# Mutations in a minibinder against a serine protease gd N-terminal domain-containing protein

Target sequence: MSTTFWFYLYACFISVLAVYLPEHNCHSYFTYETMELEKTYIGVFTAHKSLLTSFYWEAEFSARGSIDQVDYLNPYPDNQECFKNIKRGNRAQMFVSFQNITSELPKLISFKLNGETLCSNEKYPPLSITTRVARRMAVDEIPIALTFRKRF

Starting binder sequence: MPRRRERQRAQPPYQVTEEKLPTLDLIERLLELYSQTDDEELREKIMDIVFDLEFELNGVSWEQEKETD

Predicted starting complex, target first:
Amino acid sequence: MSTTFWFYLYACFISVLAVYLPEHNCHSYFTYETMELEKTYIGVFTAHKSLLTSFYWEAEFSARGSIDQVDYLNPYPDNQECFKNIKRGNRAQMFVSFQNITSELPKLISFKLNGETLCSNEKYPPLSITTRVARRMAVDEIPIALTFRKRF
Amino acid sequence: MPRRRERQRAQPPYQVTEEKLPTLDLIERLLELYSQTDDEELREKIMDIVFDLEFELNGVSWEQEKETD
């Protein structure tokens, strides 16, 4: 058995363990992140403006094959911290979780916020599946004036 | 799948209920403490608590959708 054959086997095992991150053109507003201990990948969106209090998030992903790999949009890092960041006037963040991943993550092909297209890119070639996720969010100012009036 | 979109501005104005009065009173007291100090670190901690209490009153989201082709 030659040493060259052994190298081919070793290289094949290494390549099977890698998950491919797609190229994308949205680095100002989107990044792929990993949770290596759980082998879970997420995509994190960041609003293009600070001081927004009303949001309509829309994103589209292209995934190779025919199996859906994109979960719903959720507040990042969680509901409470996302709310507090909005109240502080920071750029709000959302994420999607990727599921059923074996080798290649879904490619972000569209990101819109409040009707404005922030990023666009081409789908994967066929055979591929497209998933759109959207979420409407808003925070209202606490009605301190209502509380104060009630006490008067 | 038909999409249903609800805007926050289309909902009734926020209403104060008796269940929420203790939380709103606490926020008011915290804002009074905020106004009485120049300690930046304390002011940040007060506002962090105020925002936690505001989250308890309001939450953030009404509608979520997903379409796959």
């Amino acid at each position: 058995m030659s040493t060259t054959f052994w190298f081919y086997l070793y290289a094949c095992f290494i390549s099977v363990l890698a998950v491919y991150l797609p190229e994308h053109n949205c680095h100002s507003y989107f990044t792929y992140e990993t949770m290596e201990l759980e082998k879970t990948y997420i995509g994190v969106f960041t609003a293009h403006k600070s001081l927004l209090t009303s949001f309509y998030w829309e994103a589209e992903f292209s995934a190779r094959g025919s199996i859906d790999q994109v979960d719903y949009l959720n507040p990042y890092p969680d509901n409470q911290e996302c709310f507090k960041n909005i109240k502080r006037g920071n750029r709000a963040q959302m994420f999607v979780s990727f599921q059923n991943i074996t080798s290649e993550l879904p490619k972000l092909i569209s990101f819109k916020l409040n009707g404005e297209t922030l990023c666009s890119n081409e789908k994967y070639p066929p055979l591929s599946i497209t998933t759109r996720v959207a979420r409407r969010m808003a925070v209202d100012e606490i009605p301190i004036a209502l509380t104060f009036r009630k006490r008067f | 799948m038909p999409r249903r979109r609800e805007r926050q501005r289309a909902q009734p104005p926020y209403q104060v209920t008796e269940e929420k009065l203790p939380t709103l009173d606490l926020i008011e007291r915290l804002l009074e403490l905020y106004s009485q100090t120049d300690d930046e670190e304390l002011r940040e901690k007060i506002m962090d608590i105020v925002f936690d209490l505001e989250f308890e009153l309001n939450g953030v989201s009404w509608e979520q959708e997903k379409e796959t082709d």

The target was a serine protease gd N-terminal domain-containing protein from the melanogaster group. In the starting complex, the second helix of the 69-residue binder lay against a target helix bearing F83 and the basic residues K84, K87 and R88. The binder's C-terminal strand paired with the target strand around T130 to R136, beside the target loop carrying Y72. Target I142 and P143 offered a further nonpolar surface.

All structures and effects on binding were computed rather than measured. Each mutant was compared with its parent, the best design up to that point.

## T68→S

With T68→S, the predicted grip on the target neither tightened nor loosened. Near the end of the binder's C-terminal strand, threonine had rested against target D68 and I129, whereas serine met target I67 and T131. Binder K66 lost its salt bridge to target D68 while binder E67 gained one to target R132, possibly an even exchange. The parent was kept.

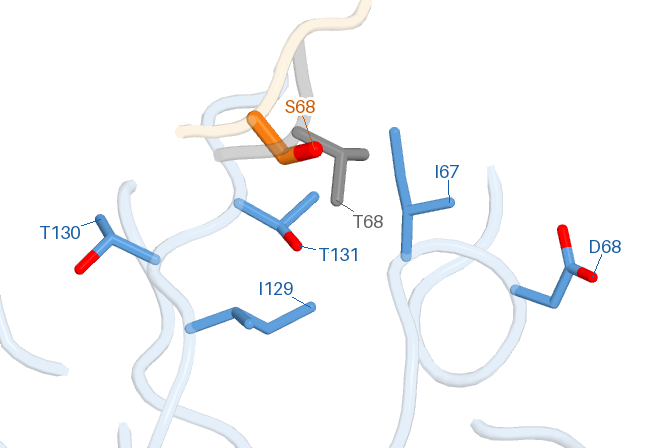
T68→S is shown with the old side chain in gray, the new one in orange and target I67, D68, I129 and T131 in blue. The close-ups each come from a single predicted structure, whose polar contacts are dashed; the text follows the consensus of the predictions, so the two can differ.

## S61→T and Q64→N

For S61→T with Q64→N, predicted binding stayed where it was. Both lay in the pairing strand, where position 61 only grazed the target before and after. The shorter N64 remained against target Y72 and R135, trading a hydrogen bond with R135 for one with the backbone of target L73. Neither mutation was retained.

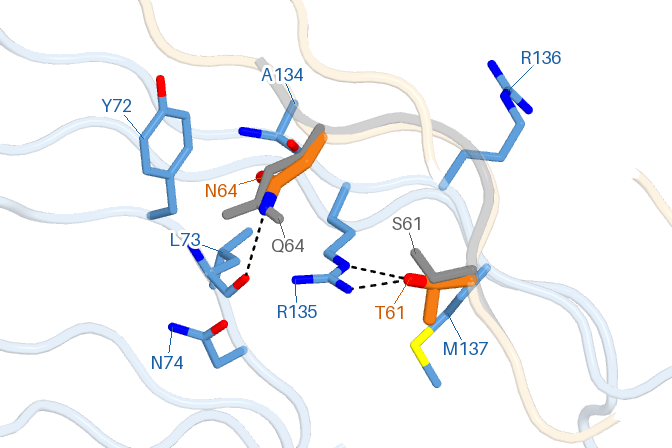
Q64→N and S61→T are shown with target Y72, L73, R135, R136 and M137.

## Q8→R

Against the parent, Q8→R was predicted to leave binding unchanged. This position in the binder's first strand had no stable target contact, and the longer arginine only brushed target Y72, probably too lightly to matter. Glutamine stayed.

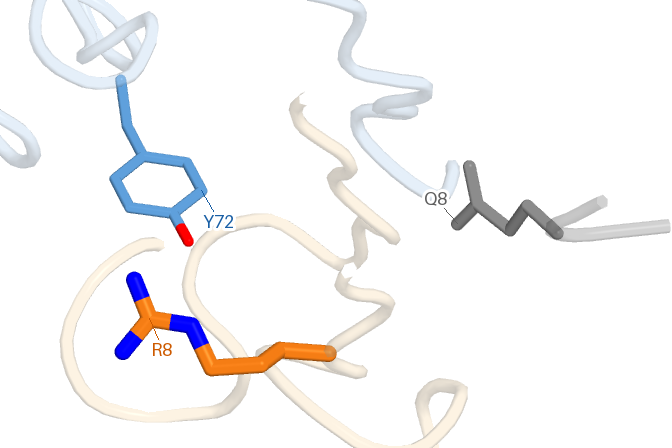
Q8→R is shown near target Y72, with the old binder laid onto the new pose.

## F51→D and D69→N

The F51→D, D69→N mutant was computed to be detrimental and was dropped. It could not be placed reliably on the target. In the parent, helical F51 lay against target K87 and R88, while terminal D69 made a backbone hydrogen bond with target T130. An aromatic ring can cover the aliphatic stems of basic residues as aspartate cannot, a plausible explanation, although the mutations were not separated.

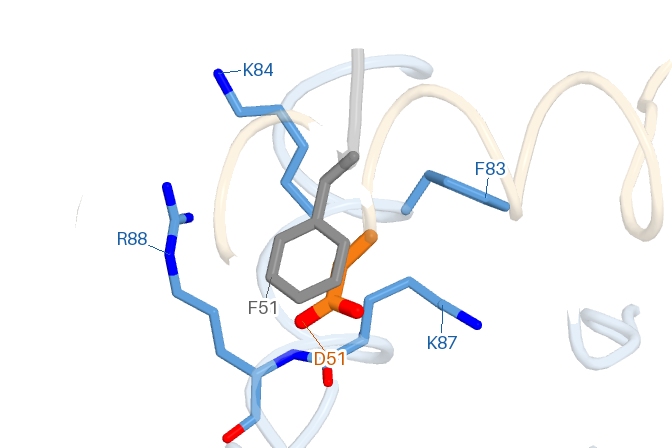
F51→D is shown on the parent's pose with target F83, K84, K87 and R88.

## D52→S, V60→L and K66→Y

The modelled grip of the D52→S, V60→L, K66→Y mutant tightened, and it became the parent. In the second helix, S52 hydrogen-bonded to target K84, replacing aspartate's salt bridge there and its hydrogen bond to target Q80. In the pairing strand, L60 reached target P75 as well as F83.

Binder Y66 gave up the salt bridge to target D68, kept the hydrogen bond to the target V70 backbone, and added packing against target V70 and D71. Binder T68 lost contact with target D68 and I129. Broader packing may have outweighed the lost charge pairs, but no single mutation could be credited.

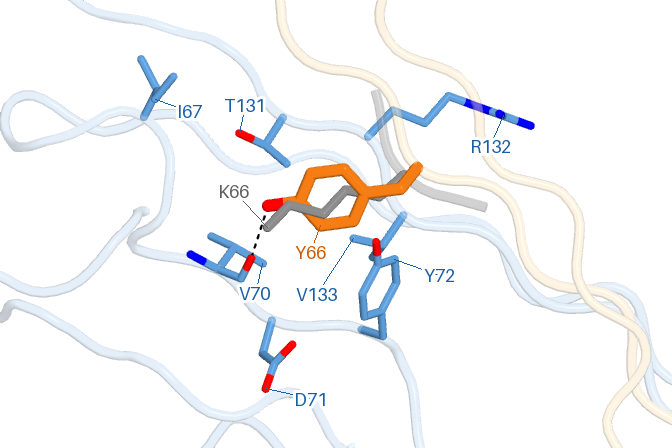
K66→Y is shown among target V70, D71, Y72, T131 and V133.

## D48→L

With D48→L, predicted binding became much worse, and no dependable bound arrangement emerged. From the second helix, D48 had formed salt bridges with target K84 and R88. Leucine cannot pair with either charge, which probably explained the loss. Aspartate was retained.

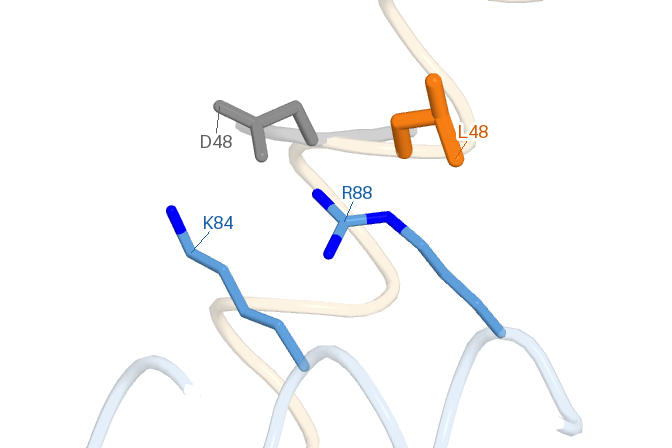
D48→L is shown on the parent's pose beside target K84 and R88.

## Y14→F

Relative to the parent, Y14→F was predicted to give a better binder, and it was carried forward. Tyrosine in this binder loop had touched target D140 and I142, whereas phenylalanine settled against I142 and P143. Removing the hydroxyl probably suited that nonpolar patch. The gain came although binder E28 lost its salt bridge to target R151.

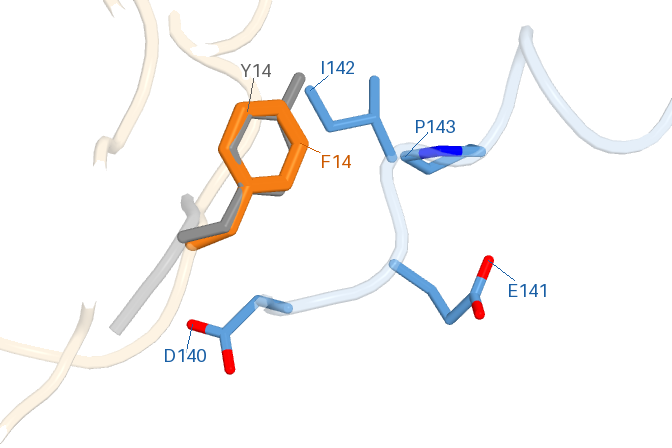
Y14→F is shown against target D140, E141, I142 and P143.

## F51→W, Q64→W and D69→S

The computed verdict on F51→W, Q64→W and D69→S together was unfavorable, and none was kept. Binder W51 still covered target K87 and R88, and S69 preserved the backbone pairing with target T130. Binder W64 lay against target Y72 and R135 but lacked glutamine's hydrogen bond to the target L73 backbone. Nearby, binder Y66 lost packing against target V70, D71 and T131, suggesting that added bulk disturbed the strand, though the responsible mutation was not isolated.

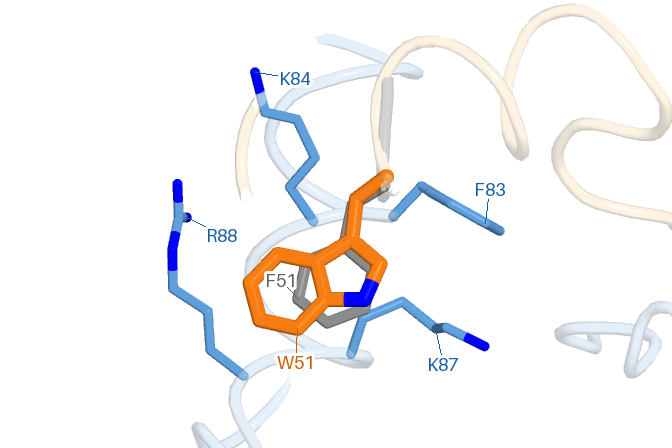
F51→W is shown with target F83, K84, K87 and R88.

## F55→M and S61→F

The predicted grip of the F55→M, S61→F mutant loosened sharply, leaving no reliable model of the complex. Helical F55 had rested on target N79, Q80 and F83, and in this parent S61 hydrogen-bonded to the target A138 backbone. Losing the flat ring, replacing a small polar strand residue with a bulky one, or both could have been responsible. The parent stood.

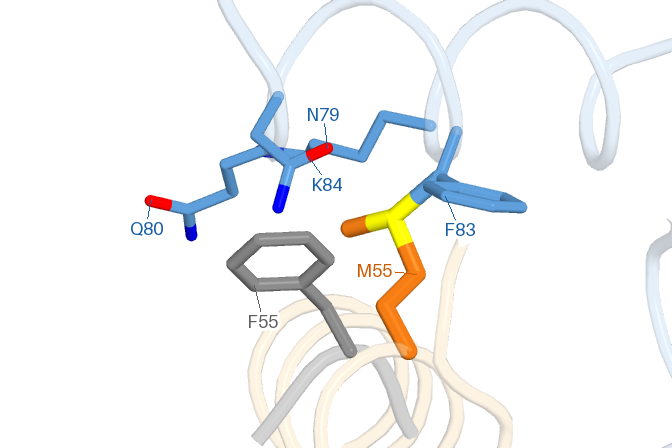
F55→M is shown with target N79, Q80, F83 and K84.

## L24→V, F55→S and L57→F

For L24→V, F55→S and L57→F combined, predicted binding fell steeply, and the mutant was discarded. Its position on the target was uncertain. In the parent's helices, L24 touched target I144, L57 touched target I142, and F55 covered the target helix around F83. Both mutants lacking F55 fared badly, consistent with a need for its ring, but each carried other mutations.

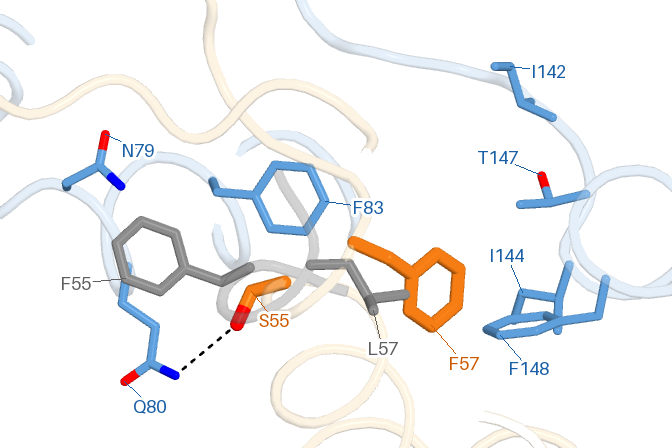
F55→S and L57→F are shown with target N79, Q80, F83, I142 and I144.

## S61→T

Compared with the parent, S61→T alone was expected to give an equivalent binder. Threonine reproduced serine's hydrogen bonds to the target A138 backbone, so either small hydroxyl residue appeared to fit this strand position. Serine was kept.

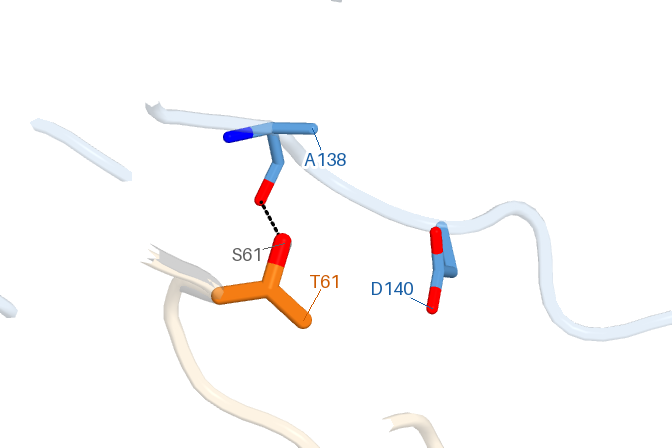
S61→T is shown beside target A138 and D140.

## E6→S

The E6→S mutation was computed to be inconsequential and was not adopted. Glutamate in the binder's first strand had leaned on target Y72 and hydrogen-bonded to it, whereas serine scarcely reached it. That contact apparently contributed little.

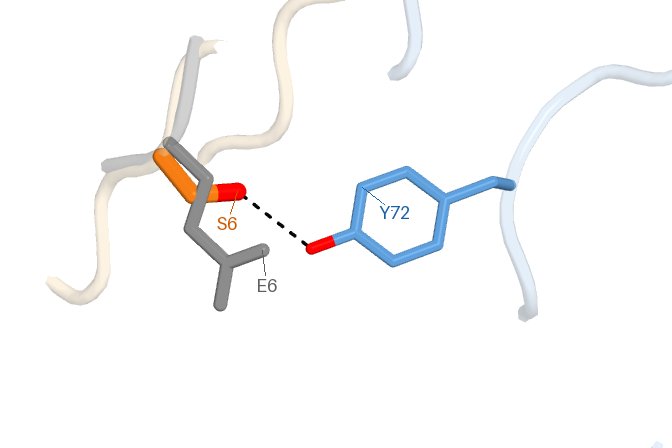
E6→S is shown beside target Y72.

## Y66→W

With Y66→W, the modelled grip loosened, so tyrosine stayed. Binder Y66 had fitted among target V70, D71, Y72, T131 and V133 and hydrogen-bonded to the V70 backbone. Tryptophan kept only the Y72 contact. Target R132 also lost its salt bridge with binder E65 and its backbone pairing with binder E67, suggesting that the larger ring pushed the strands apart.

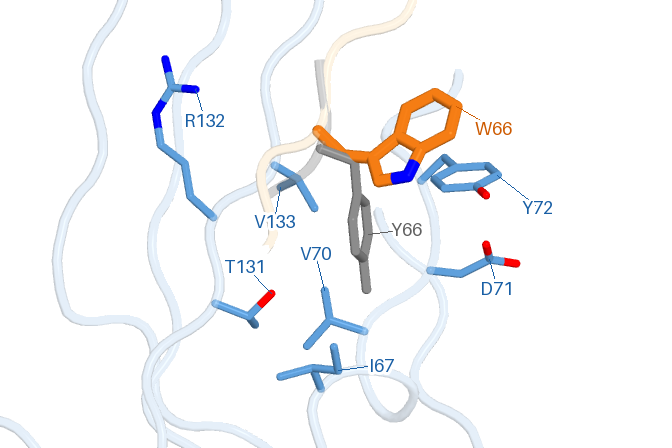
Y66→W is shown among target V70, D71, Y72, T131, R132 and V133.

## F14→L, L57→Y and E65→K

When F14→L, L57→Y and E65→K were combined, predicted binding became far worse, and all were rejected. The binder shifted on the target. Its L14 and Y57 made no lasting contacts where their predecessors had met target I142, and its W62 left target M137.

Binder E65 had formed a salt bridge with target R132 and hydrogen bonds with target Y56 and the A134 backbone, but lysine only skimmed the target strand. Repulsion from R132 was plausible, although it could not be separated from the lost nonpolar contacts.

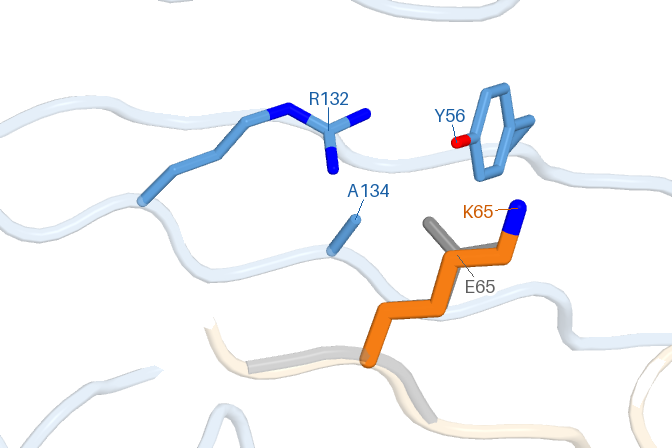
E65→K is shown with target Y56, R132 and A134.

## N58→G and Y66→K

Against the parent, N58→G with Y66→K was predicted to yield a better binder, and both were carried forward. In the loop after the second helix, G58 gave up asparagine's hydrogen bond to target D140, while neighboring G59 gained a backbone hydrogen bond to that residue. Glycine's flexibility may have allowed this rearrangement.

Position 66 returned to its starting lysine, restoring the salt bridge to target D68 and keeping the hydrogen bond to the target V70 backbone. Either mutation could have supplied the gain, so lysine was not shown to be superior to tyrosine.

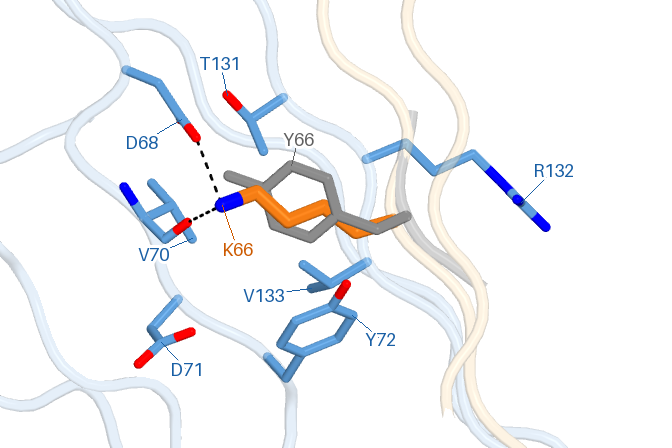
Y66→K is shown among target D68, V70, Y72, T131 and V133.

## G59→A

The computed verdict on G59→A was beneficial, and the mutant became the parent. Alanine preserved the binder loop's backbone hydrogen bond to target D140 and added contacts with target F83 and I142. Binder S61 also regained a hydrogen bond to the target A138 backbone. The added methyl group probably filled a small nonpolar gap between the target's helix and loop.

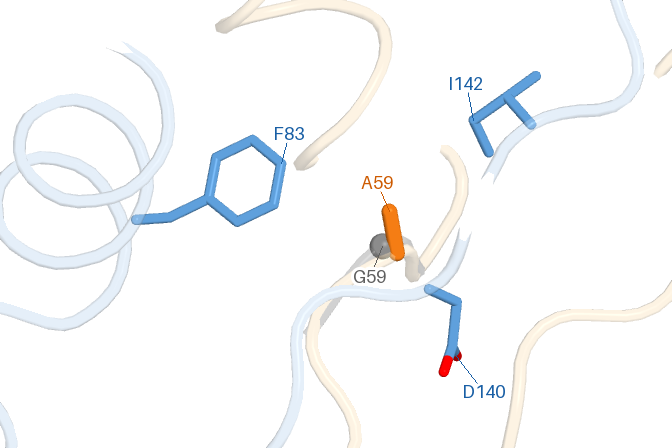
G59→A is shown with target F83, D140 and I142.

## L31→M

The predicted grip of the L31→M mutant was neither tighter nor looser. Leucine in the binder's first helix had touched target I144, while methionine held no consistent contact, suggesting that this interaction was dispensable. Leucine remained.

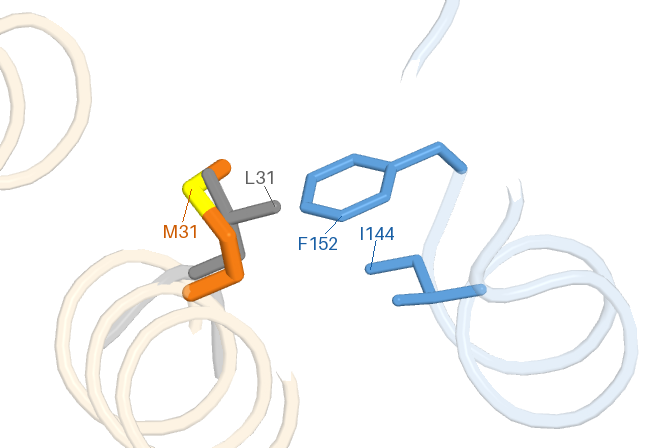
L31→M is shown near target I144 and F152.

## E65→D

For E65→D, modelled binding held level, and the parent was kept. Aspartate maintained both the salt bridge to target R132 and the backbone pairing with target A134. A shorter side chain seemed sufficient at this strand position when the negative charge was preserved.

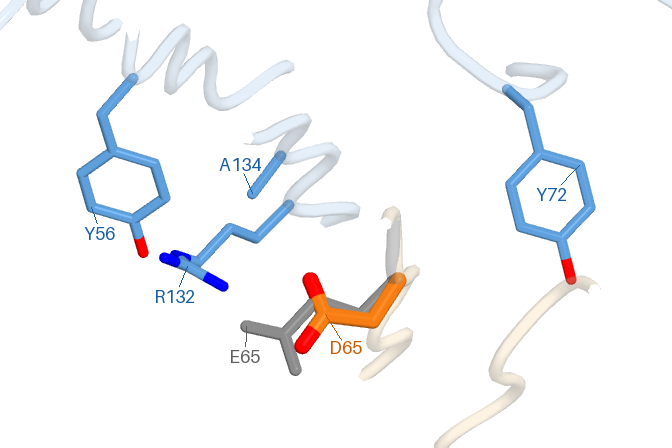
E65→D is shown with target Y56, Y72, R132 and A134.

## E54→P

Relative to the parent, E54→P was predicted to give a much poorer binder, with no trustworthy placement on the target. Binder E54 had lain against target F83 and I142 and formed a salt bridge with target K87. Proline removed the charge and, lacking a backbone amide hydrogen, may also have distorted the second helix. Glutamate was retained.

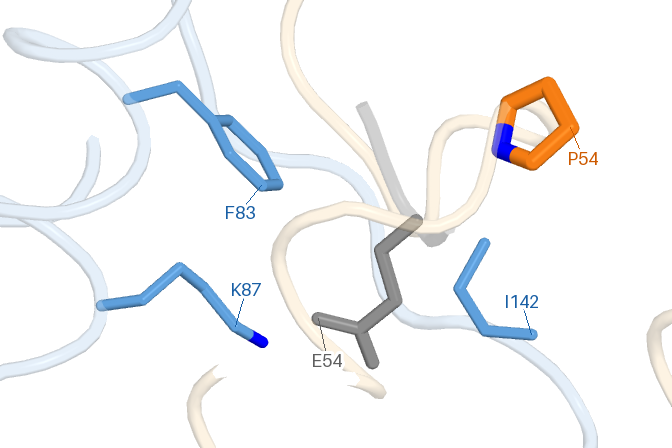
E54→P is shown on the parent's pose with target F83, K87 and I142.

## The resulting design

The best design overall was the parent established by G59→A, which ranked far above the start and had a confidently predicted interface. It differed from the start by Y14→F, D52→S, N58→G, G59→A and V60→L.

Final binder sequence: MPRRRERQRAQPPFQVTEEKLPTLDLIERLLELYSQTDDEELREKIMDIVFSLEFELGALSWEQEKETD

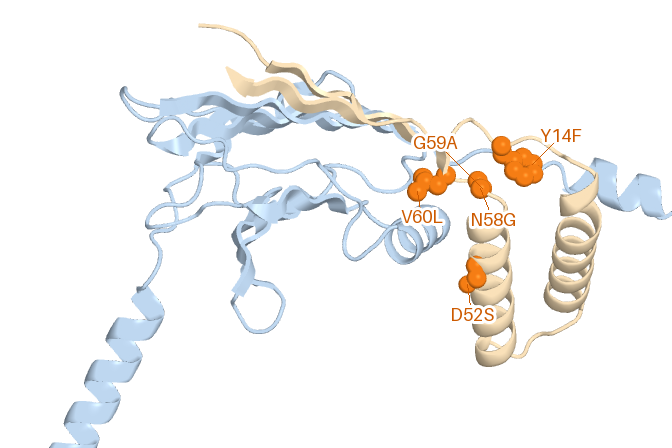
The whole final complex is shown with the target in pale blue, the binder in pale orange and the side chains that differ from the start as orange spheres.

## What the target wants from a binder

Against the target's basic helix, the predictions favored an intact binder helix combining acidic and aromatic residues. Binder D48 paired with target K84 and R88, and binder E54 with target K87. Phenylalanines at binder positions 51 and 55 also appeared important, though that evidence came from combined mutations. The nonpolar surface formed by target F83, I142 and P143 favored phenylalanine over tyrosine at binder position 14 and alanine over glycine at 59, each supported by a single mutation. Binder S52, G58 and L60 were favored only as parts of combinations.

Along the target strand, the predictions favored continuous backbone pairing, with a small hydroxyl residue at binder position 61, an acid at 65 facing target R132, and lysine or tyrosine at 66 reaching the target V70 backbone. Binder positions 6, 8, 31 and 68 tolerated the substitutions tried. The predictions argued against leucine at 48, proline at 54 and tryptophan at 66 and, less directly, against removing the rings at 51 and 55 or placing a positive charge at 65.